Editing a minibinder against the alkaline proteinase inhibitor of Yersinia ruckeri

The surface this binder covers on the alkaline proteinase inhibitor of Yersinia ruckeri is a largely nonpolar patch of strands, bordered by loops carrying prolines and acidic side chains. The 65-residue minibinder lays two helices across it. Every structure and every change in binding described here comes from computation, not measurement.

Target: SSLVLPKVGDLSGQWQLQLNVSGAKICDIELKNTPITPDLIWHASGDTDCLSQLLGSAPQGWRPTPDGIMLTDETGSAVAFFERAQNGYENTLPDDAGVIVLRRVQE

Starting binder: MSEEAKRELGREFREFMRPAGELLRAVQRNAGEEAYLEFYRFYKAAWYLKVYLFFEGLLIAVPKA

Backbone model:
Amino acid sequence: SSLVLPKVGDLSGQWQLQLNVSGAKICDIELKNTPITPDLIWHASGDTDCLSQLLGSAPQGWRPTPDGIMLTDETGSAVAFFERAQNGYENTLPDDAGVIVLRRVQE
Amino acid sequence: MSEEAKRELGREFREFMRPAGELLRAVQRNAGEEAYLEFYRFYKAAWYLKVYLFFEGLLIAVPKA
């Protein structure tokens, strides 16, 4: 076996999304350990208005991927991809529009 | 491109991505790690093409009708 996927339990919890610029608004999101329909998708919830503004739509699900985390809509279709990076998970936008960072909330 | 044509392309991408996501999960369940990784790369590339078209002003996102 050459592919190791992170486990849902290792990634579940409280996270934040933010465009990687000083002073940018922070959107709260929880990646839950509760599966939903369709299969292989887990429940995500958070600040719907904030998330919609940042991502173009508010995700309702999530899943681990080979290179990070995918946020999904209620049907399991991708809303955004976040790839492993030094400071969490990153979605790099085209044309120098910025990088959205997904990182854990410190308790 | 007319706004109508941009919306039509957005609709076609939405209608493509839904069953593609279903297939991605079916491949993950049934076809082994190498097939899953290859299809994941395809699926992710298709999504980034949609994002590219959106930022170029060639596609307008269309919510489910």
């Amino acid at each position: 076996s050459s592919l190791v996927l992170p486990k849902v339990g290792d990634l579940s919890g409280q996270w934040q999304l933010q465009l990687n610029v000083s002073g940018a608004k922070i959107c709260d999101i929880e990646l839950k350990n509760t599966p939903i329909t369709p299969d292989l998708i887990w429940h995500a919830s958070g600040d719907t208005d904030c998330l919609s503004q940042l991502l173009g739509s508010a995700p309702q699900g999530w899943r681990p991927t080979p290179d990070g985390i995918m946020l999904t809509d209620e049907t399991g279709s991708a809303v955004a991809f976040f790839e492993r990076a030094q400071n969490g998970y990153e979605n790099t936008l085209p044309d120098d529009a910025g990088v959205i960072v997904l990182r854990r909330v410190q308790e | 491109m007319s706004e109508e044509a941009k919306r039509e392309l957005g609709r076609e991408f939405r209608e493509f991505m839904r069953p593609a996501g279903e297939l991605l999960r079916a491949v993950q369940r049934n076809a082994g790690e190498e097939a899953y990784l290859e299809f994941y790369r395809f699926y992710k590339a298709a999504w980034y093409l949609k994002v590219y078209l959106f930022f170029e002003g060639l596609l307008i996102a269309v919510p489910k009708a």

Each candidate edits the parent sequence, meaning the best design so far, and is compared with it. Edited positions belong to the binder, and the residues they touch belong to the target.

What happens with M to N at position 17, R to W at 29 and Y to V at 36? M17 grazes S77, R29 forms a salt bridge with D39, and Y36 hydrogen-bonds to R63 while resting on P66.

Result: Predicted binding is greatly reduced, and the parent stays. No reliable pose emerges. Losing both a charge pair and a hydrogen-bonding ring is a plausible cause.

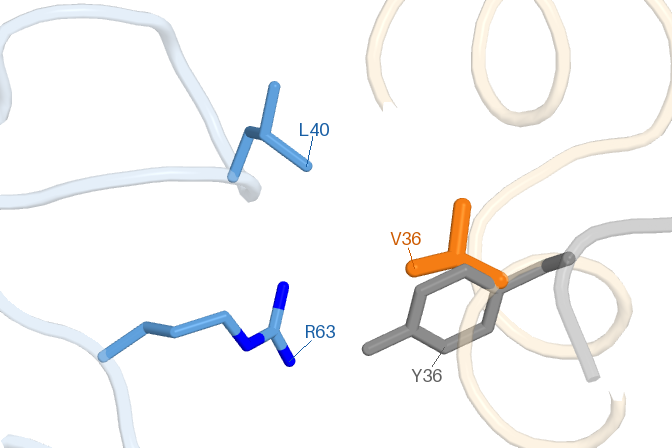
Y to V at 36 near target L40 and R63, with the old binder overlaid on the new pose (old side chain gray, new orange, target blue). Here and below, any dashes link polar atoms that lie close in one sampled model; the text follows the consensus of the predictions, so the two can differ.

How about Q to I at position 28, Y to W at 36 and K to I at 44? Q28 touches L40 and, like Y36, hydrogen-bonds to R63. K44 pairs with D67 and E83 and lies against F81.

Result: Predicted affinity is far lower, and the binder cannot be placed with confidence. Isoleucine replaces neither the amide nor the charge, which probably contributes.

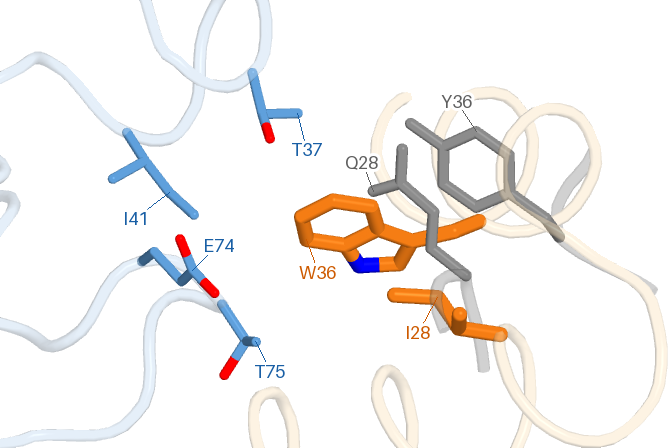
Y to W at 36 and Q to I at 28, old binder overlaid on the new pose, with target T37, I41, E74 and T75.

Does N to L at position 30 matter? N30, in the first helix, has no steady target partner.

Result: Predicted binding is essentially unchanged, and the edit is not kept. Leucine finds no partner either, and contacts gained elsewhere bring no clear benefit.

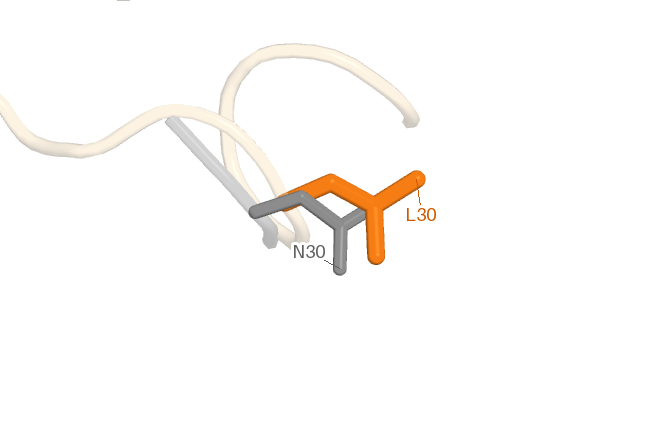
N to L at 30, with no target residue close enough to draw.

What follows from R to S at position 18, R to E at 29 and Y to I at 40? R18 brushes T75 and S77, and R29 pairs with D39. Y40 hydrogen-bonds to T65 and D67 and sits against P66 and F81.

Result: These edits are predicted to impair binding severely, leaving no trustworthy pose. Glutamate may repel D39, and isoleucine lacks tyrosine's ring and hydroxyl.

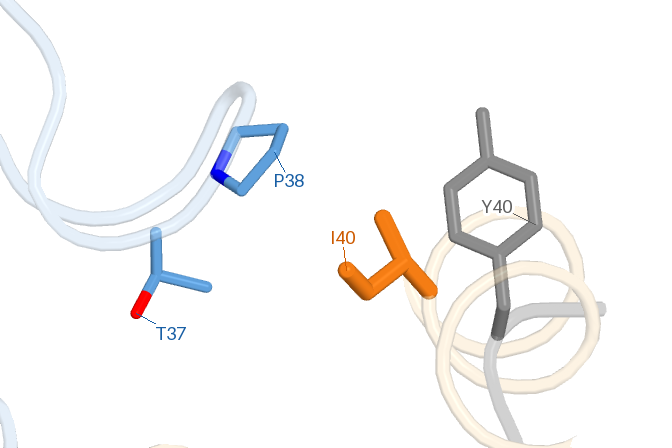
Y to I at 40, old binder overlaid on the new pose, with target T37 and P38.

What of M to Q at position 17, R to V at 25 and V to W at 51? M17 grazes S77, and V51 touches P94. R25 lies along P38, L40 and I41, hydrogen-bonding to the backbones of D39 and G76.

Result: Predicted binding is reduced. Q17 makes only glancing contact, and V25 keeps just L40. W51 reaches L55, L93 and I100 and hydrogen-bonds to N91, but this apparently cannot offset the loss of arginine's network and of the bond from binder Y36 to R63.

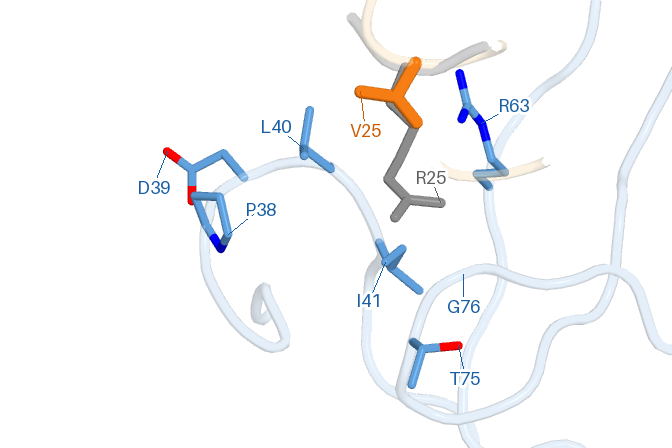
R to V at 25, with target P38, D39, L40, I41 and G76 among the residues drawn.

And F to K at position 54? F54, in the second helix, makes no lasting target contact.

Result: Predicted binding is slightly improved, and this becomes the parent sequence. K54 has no steady partner either, so contacts do not explain the gain.

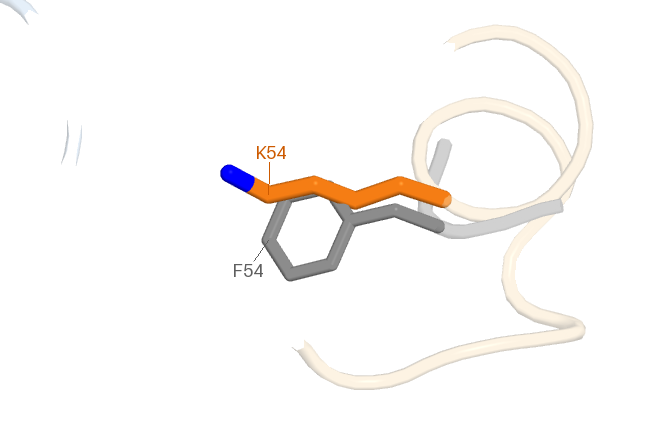
F to K at 54, with no target residue near enough to show.

Where do N to K at position 30, W to F at 47 and F to R at 55 lead? N30 has no steady partner, W47 covers A78, V79, A80 and F81, and F55 rests on P94.

Result: Predicted affinity is higher, and all three edits carry forward. K30 stays free, F47 keeps A78, V79 and F81, and R55 still meets P94. Binder E56 no longer sits near target D95. Less repulsion or a better-fitting ring could help, but no edit is isolated.

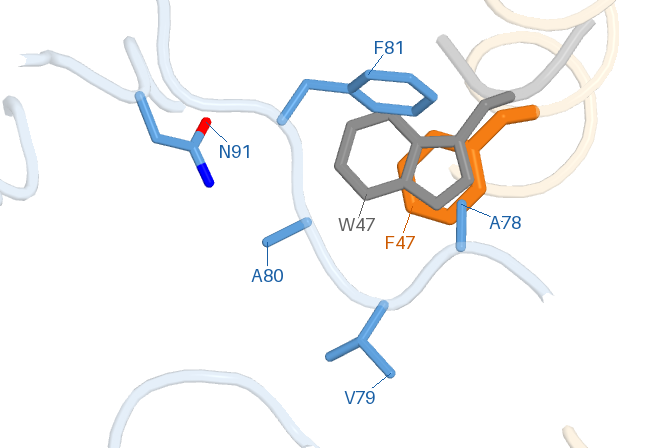
W to F at 47, with target A78, V79, A80, F81 and N91.

What would you expect from F to H at position 47, R to F at 55 and K to E at 64? F47 covers A78, V79 and F81, R55 touches P94, and K64, in a loop, forms a salt bridge with E74.

Result: This candidate is slightly superior by the score and becomes the parent sequence. H47 keeps the same partners, F55 spreads over L93, P94 and A97, and E64 touches T75. Broader nonpolar contact and a hydrogen bond from binder Y48 to E83 may outweigh the lost salt bridge and the return of binder E56 beside D95.

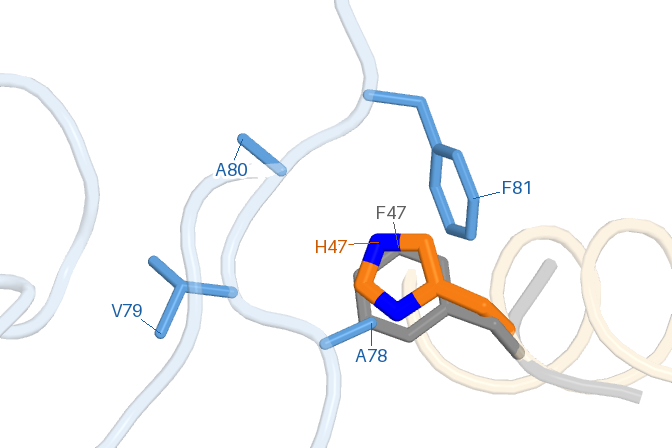
F to H at 47, with target A78, V79, A80 and F81.

How do Q to Y at position 28, Y to I at 36 and H to F at 47 fare? Q28 and Y36 both hydrogen-bond to R63, while H47 lies on A78, V79 and F81.

Result: Predicted binding is sharply reduced, with no dependable pose. Since an earlier parent accommodates F47, disturbing both partners of R63 is the likelier cause.

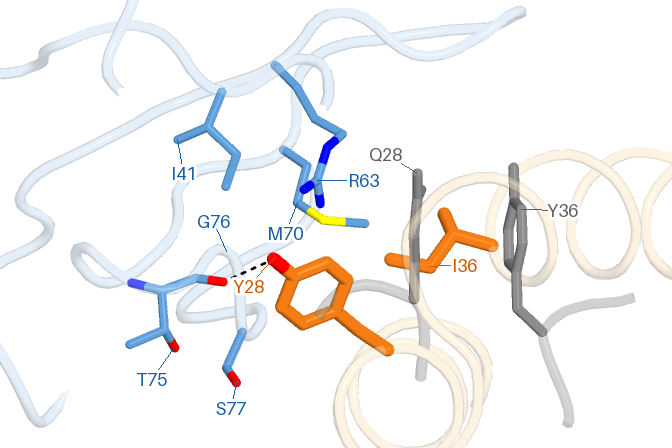
Q to Y at 28 and Y to I at 36, old binder overlaid on the new pose, with target residues including I41, R63 and M70.

What about R to H at position 29, V to F at 51 and F to E at 55? R29 pairs with D39, V51 touches P94, and F55 covers L93, P94 and A97.

Result: Predicted affinity is much lower, and the binder's placement is uncertain. Mostly neutral histidine probably gives up the salt bridge, and glutamate may suit a nonpolar patch beside target D95 poorly.

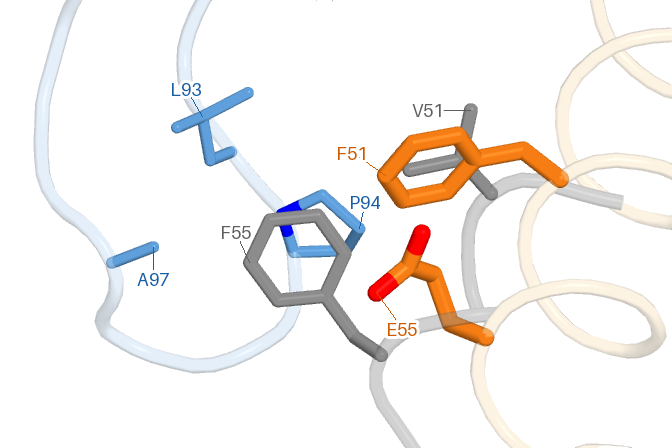
F to E at 55 and V to F at 51, with target L93, P94 and A97.

What comes of M to Y at position 17, E to T at 33 and K to T at 54? In the parent, M17 skims S77, E33 skims S1 and L3, and K54 skims G56.

Result: The candidate is far inferior by the score. Y17 still skims S77, T54 has no steady partner, and T33 touches L3 and hydrogen-bonds to the S2 backbone. Binder R25 gains a bond to T75 but loses its hold on P38 and D39, and binder Q28 leaves L40, suggesting a costly shift away from that loop.

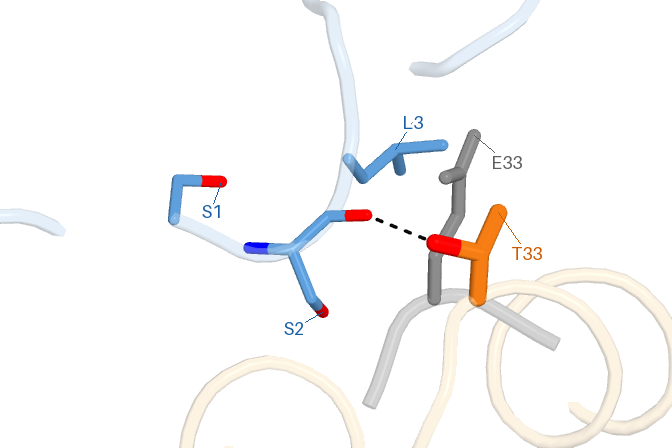
E to T at 33, with target S1, S2 and L3.

How does the binder respond to E to R at position 12, K to L at 30 and Y to D at 43? E12 and K30 lack steady partners. Y43 nestles against M70, A78 and F81 and hydrogen-bonds to the A78 backbone.

Result: The edits are predicted to impair binding greatly, and no convincing pose appears. Leucine at 30 is neutral when tried alone, so the leading suspect is aspartate's charge on a nonpolar surface.

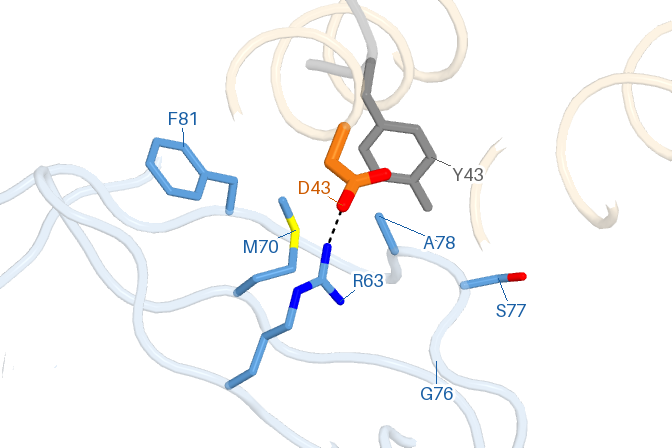
Y to D at 43, with target residues including M70, A78 and F81.

What do E to Y at position 4, E to A at 33 and F to R at 55 do? E4 has no steady partner, E33 brushes S1 and L3, and F55 covers L93, P94 and A97.

Result: Predicted binding is greatly reduced. Y4 stays free, A33 meets S2 and L3, and R55 keeps only P94. Binder R25 and Q28 again lose their contacts with P38, D39 and, for Q28, L40. Because R55 also appears in an improved candidate, the shift seen with both edits at 33 seems the better explanation.

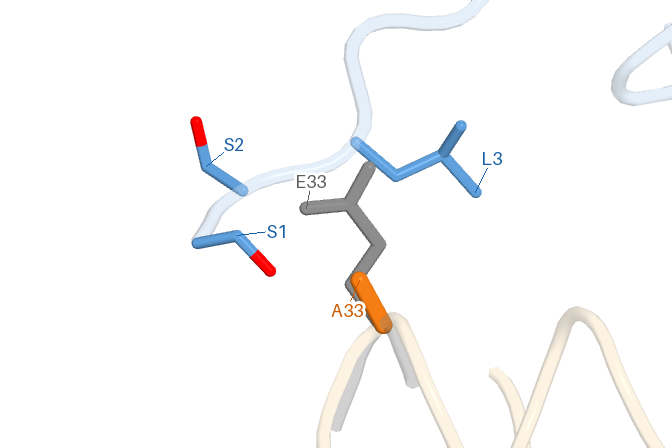
E to A at 33, with target S1, S2 and L3.

And Q to E at position 28, R to Y at 29 and F to I at 55? Q28 contacts L40 and R63, R29 pairs with D39, and F55 lies over L93, P94 and A97.

Result: Predicted affinity is lower, and the parent stays. E28 forms a salt bridge with R63, but Y29 finds no steady partner and I55 loses L93. Binder R25 also leaves P38, D39 and I41, so a looser grip on that loop may outweigh the new charge pair.

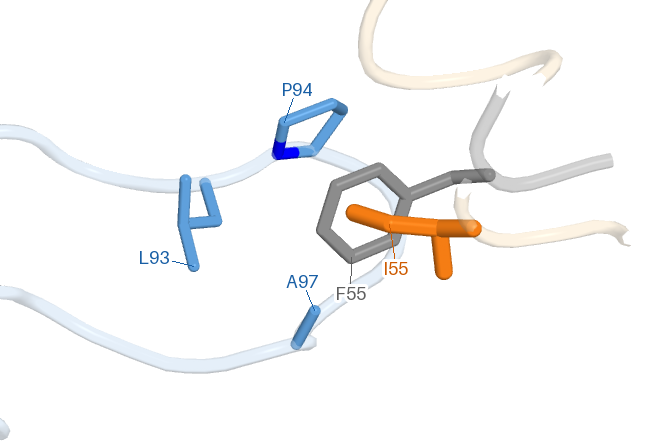
F to I at 55, with target L93, P94 and A97.

The best design overall carries N to K at 30, W to H at 47, F to K at 54 and K to E at 64. Its predicted binding is greatly improved over the start, and its interface is modelled with confidence.

Best design: MSEEAKRELGREFREFMRPAGELLRAVQRKAGEEAYLEFYRFYKAAHYLKVYLKFEGLLIAVPEA

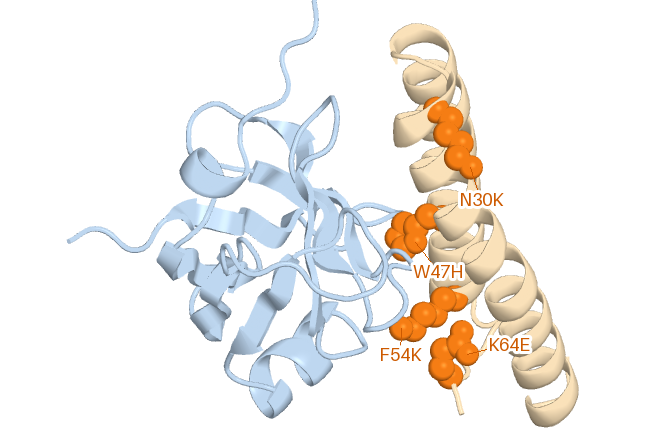
The whole complex, with the target pale blue, the binder pale orange and side chains that differ from the start as orange spheres.

So what does this target want? On the binder's first helix, the predictions favor arginines at 25 and 29 to hold the loop around target D39, and glutamine at 28 to meet target R63. On the second, they favor tyrosines at 36, 40 and 43, which combine packing with hydrogen bonds, and lysine at 44 for target D67 and E83. A compact ring at 47 suits the strand patch, while valine at 51 and phenylalanine at 55 suit the surface around target P94.

The predictions disfavor acids at binder positions 29, 43 and 55, replacing those tyrosines, and gaining contact with the target's N-terminus at the expense of its D39 loop. Most edits come in groups, so these preferences for individual positions remain inferences.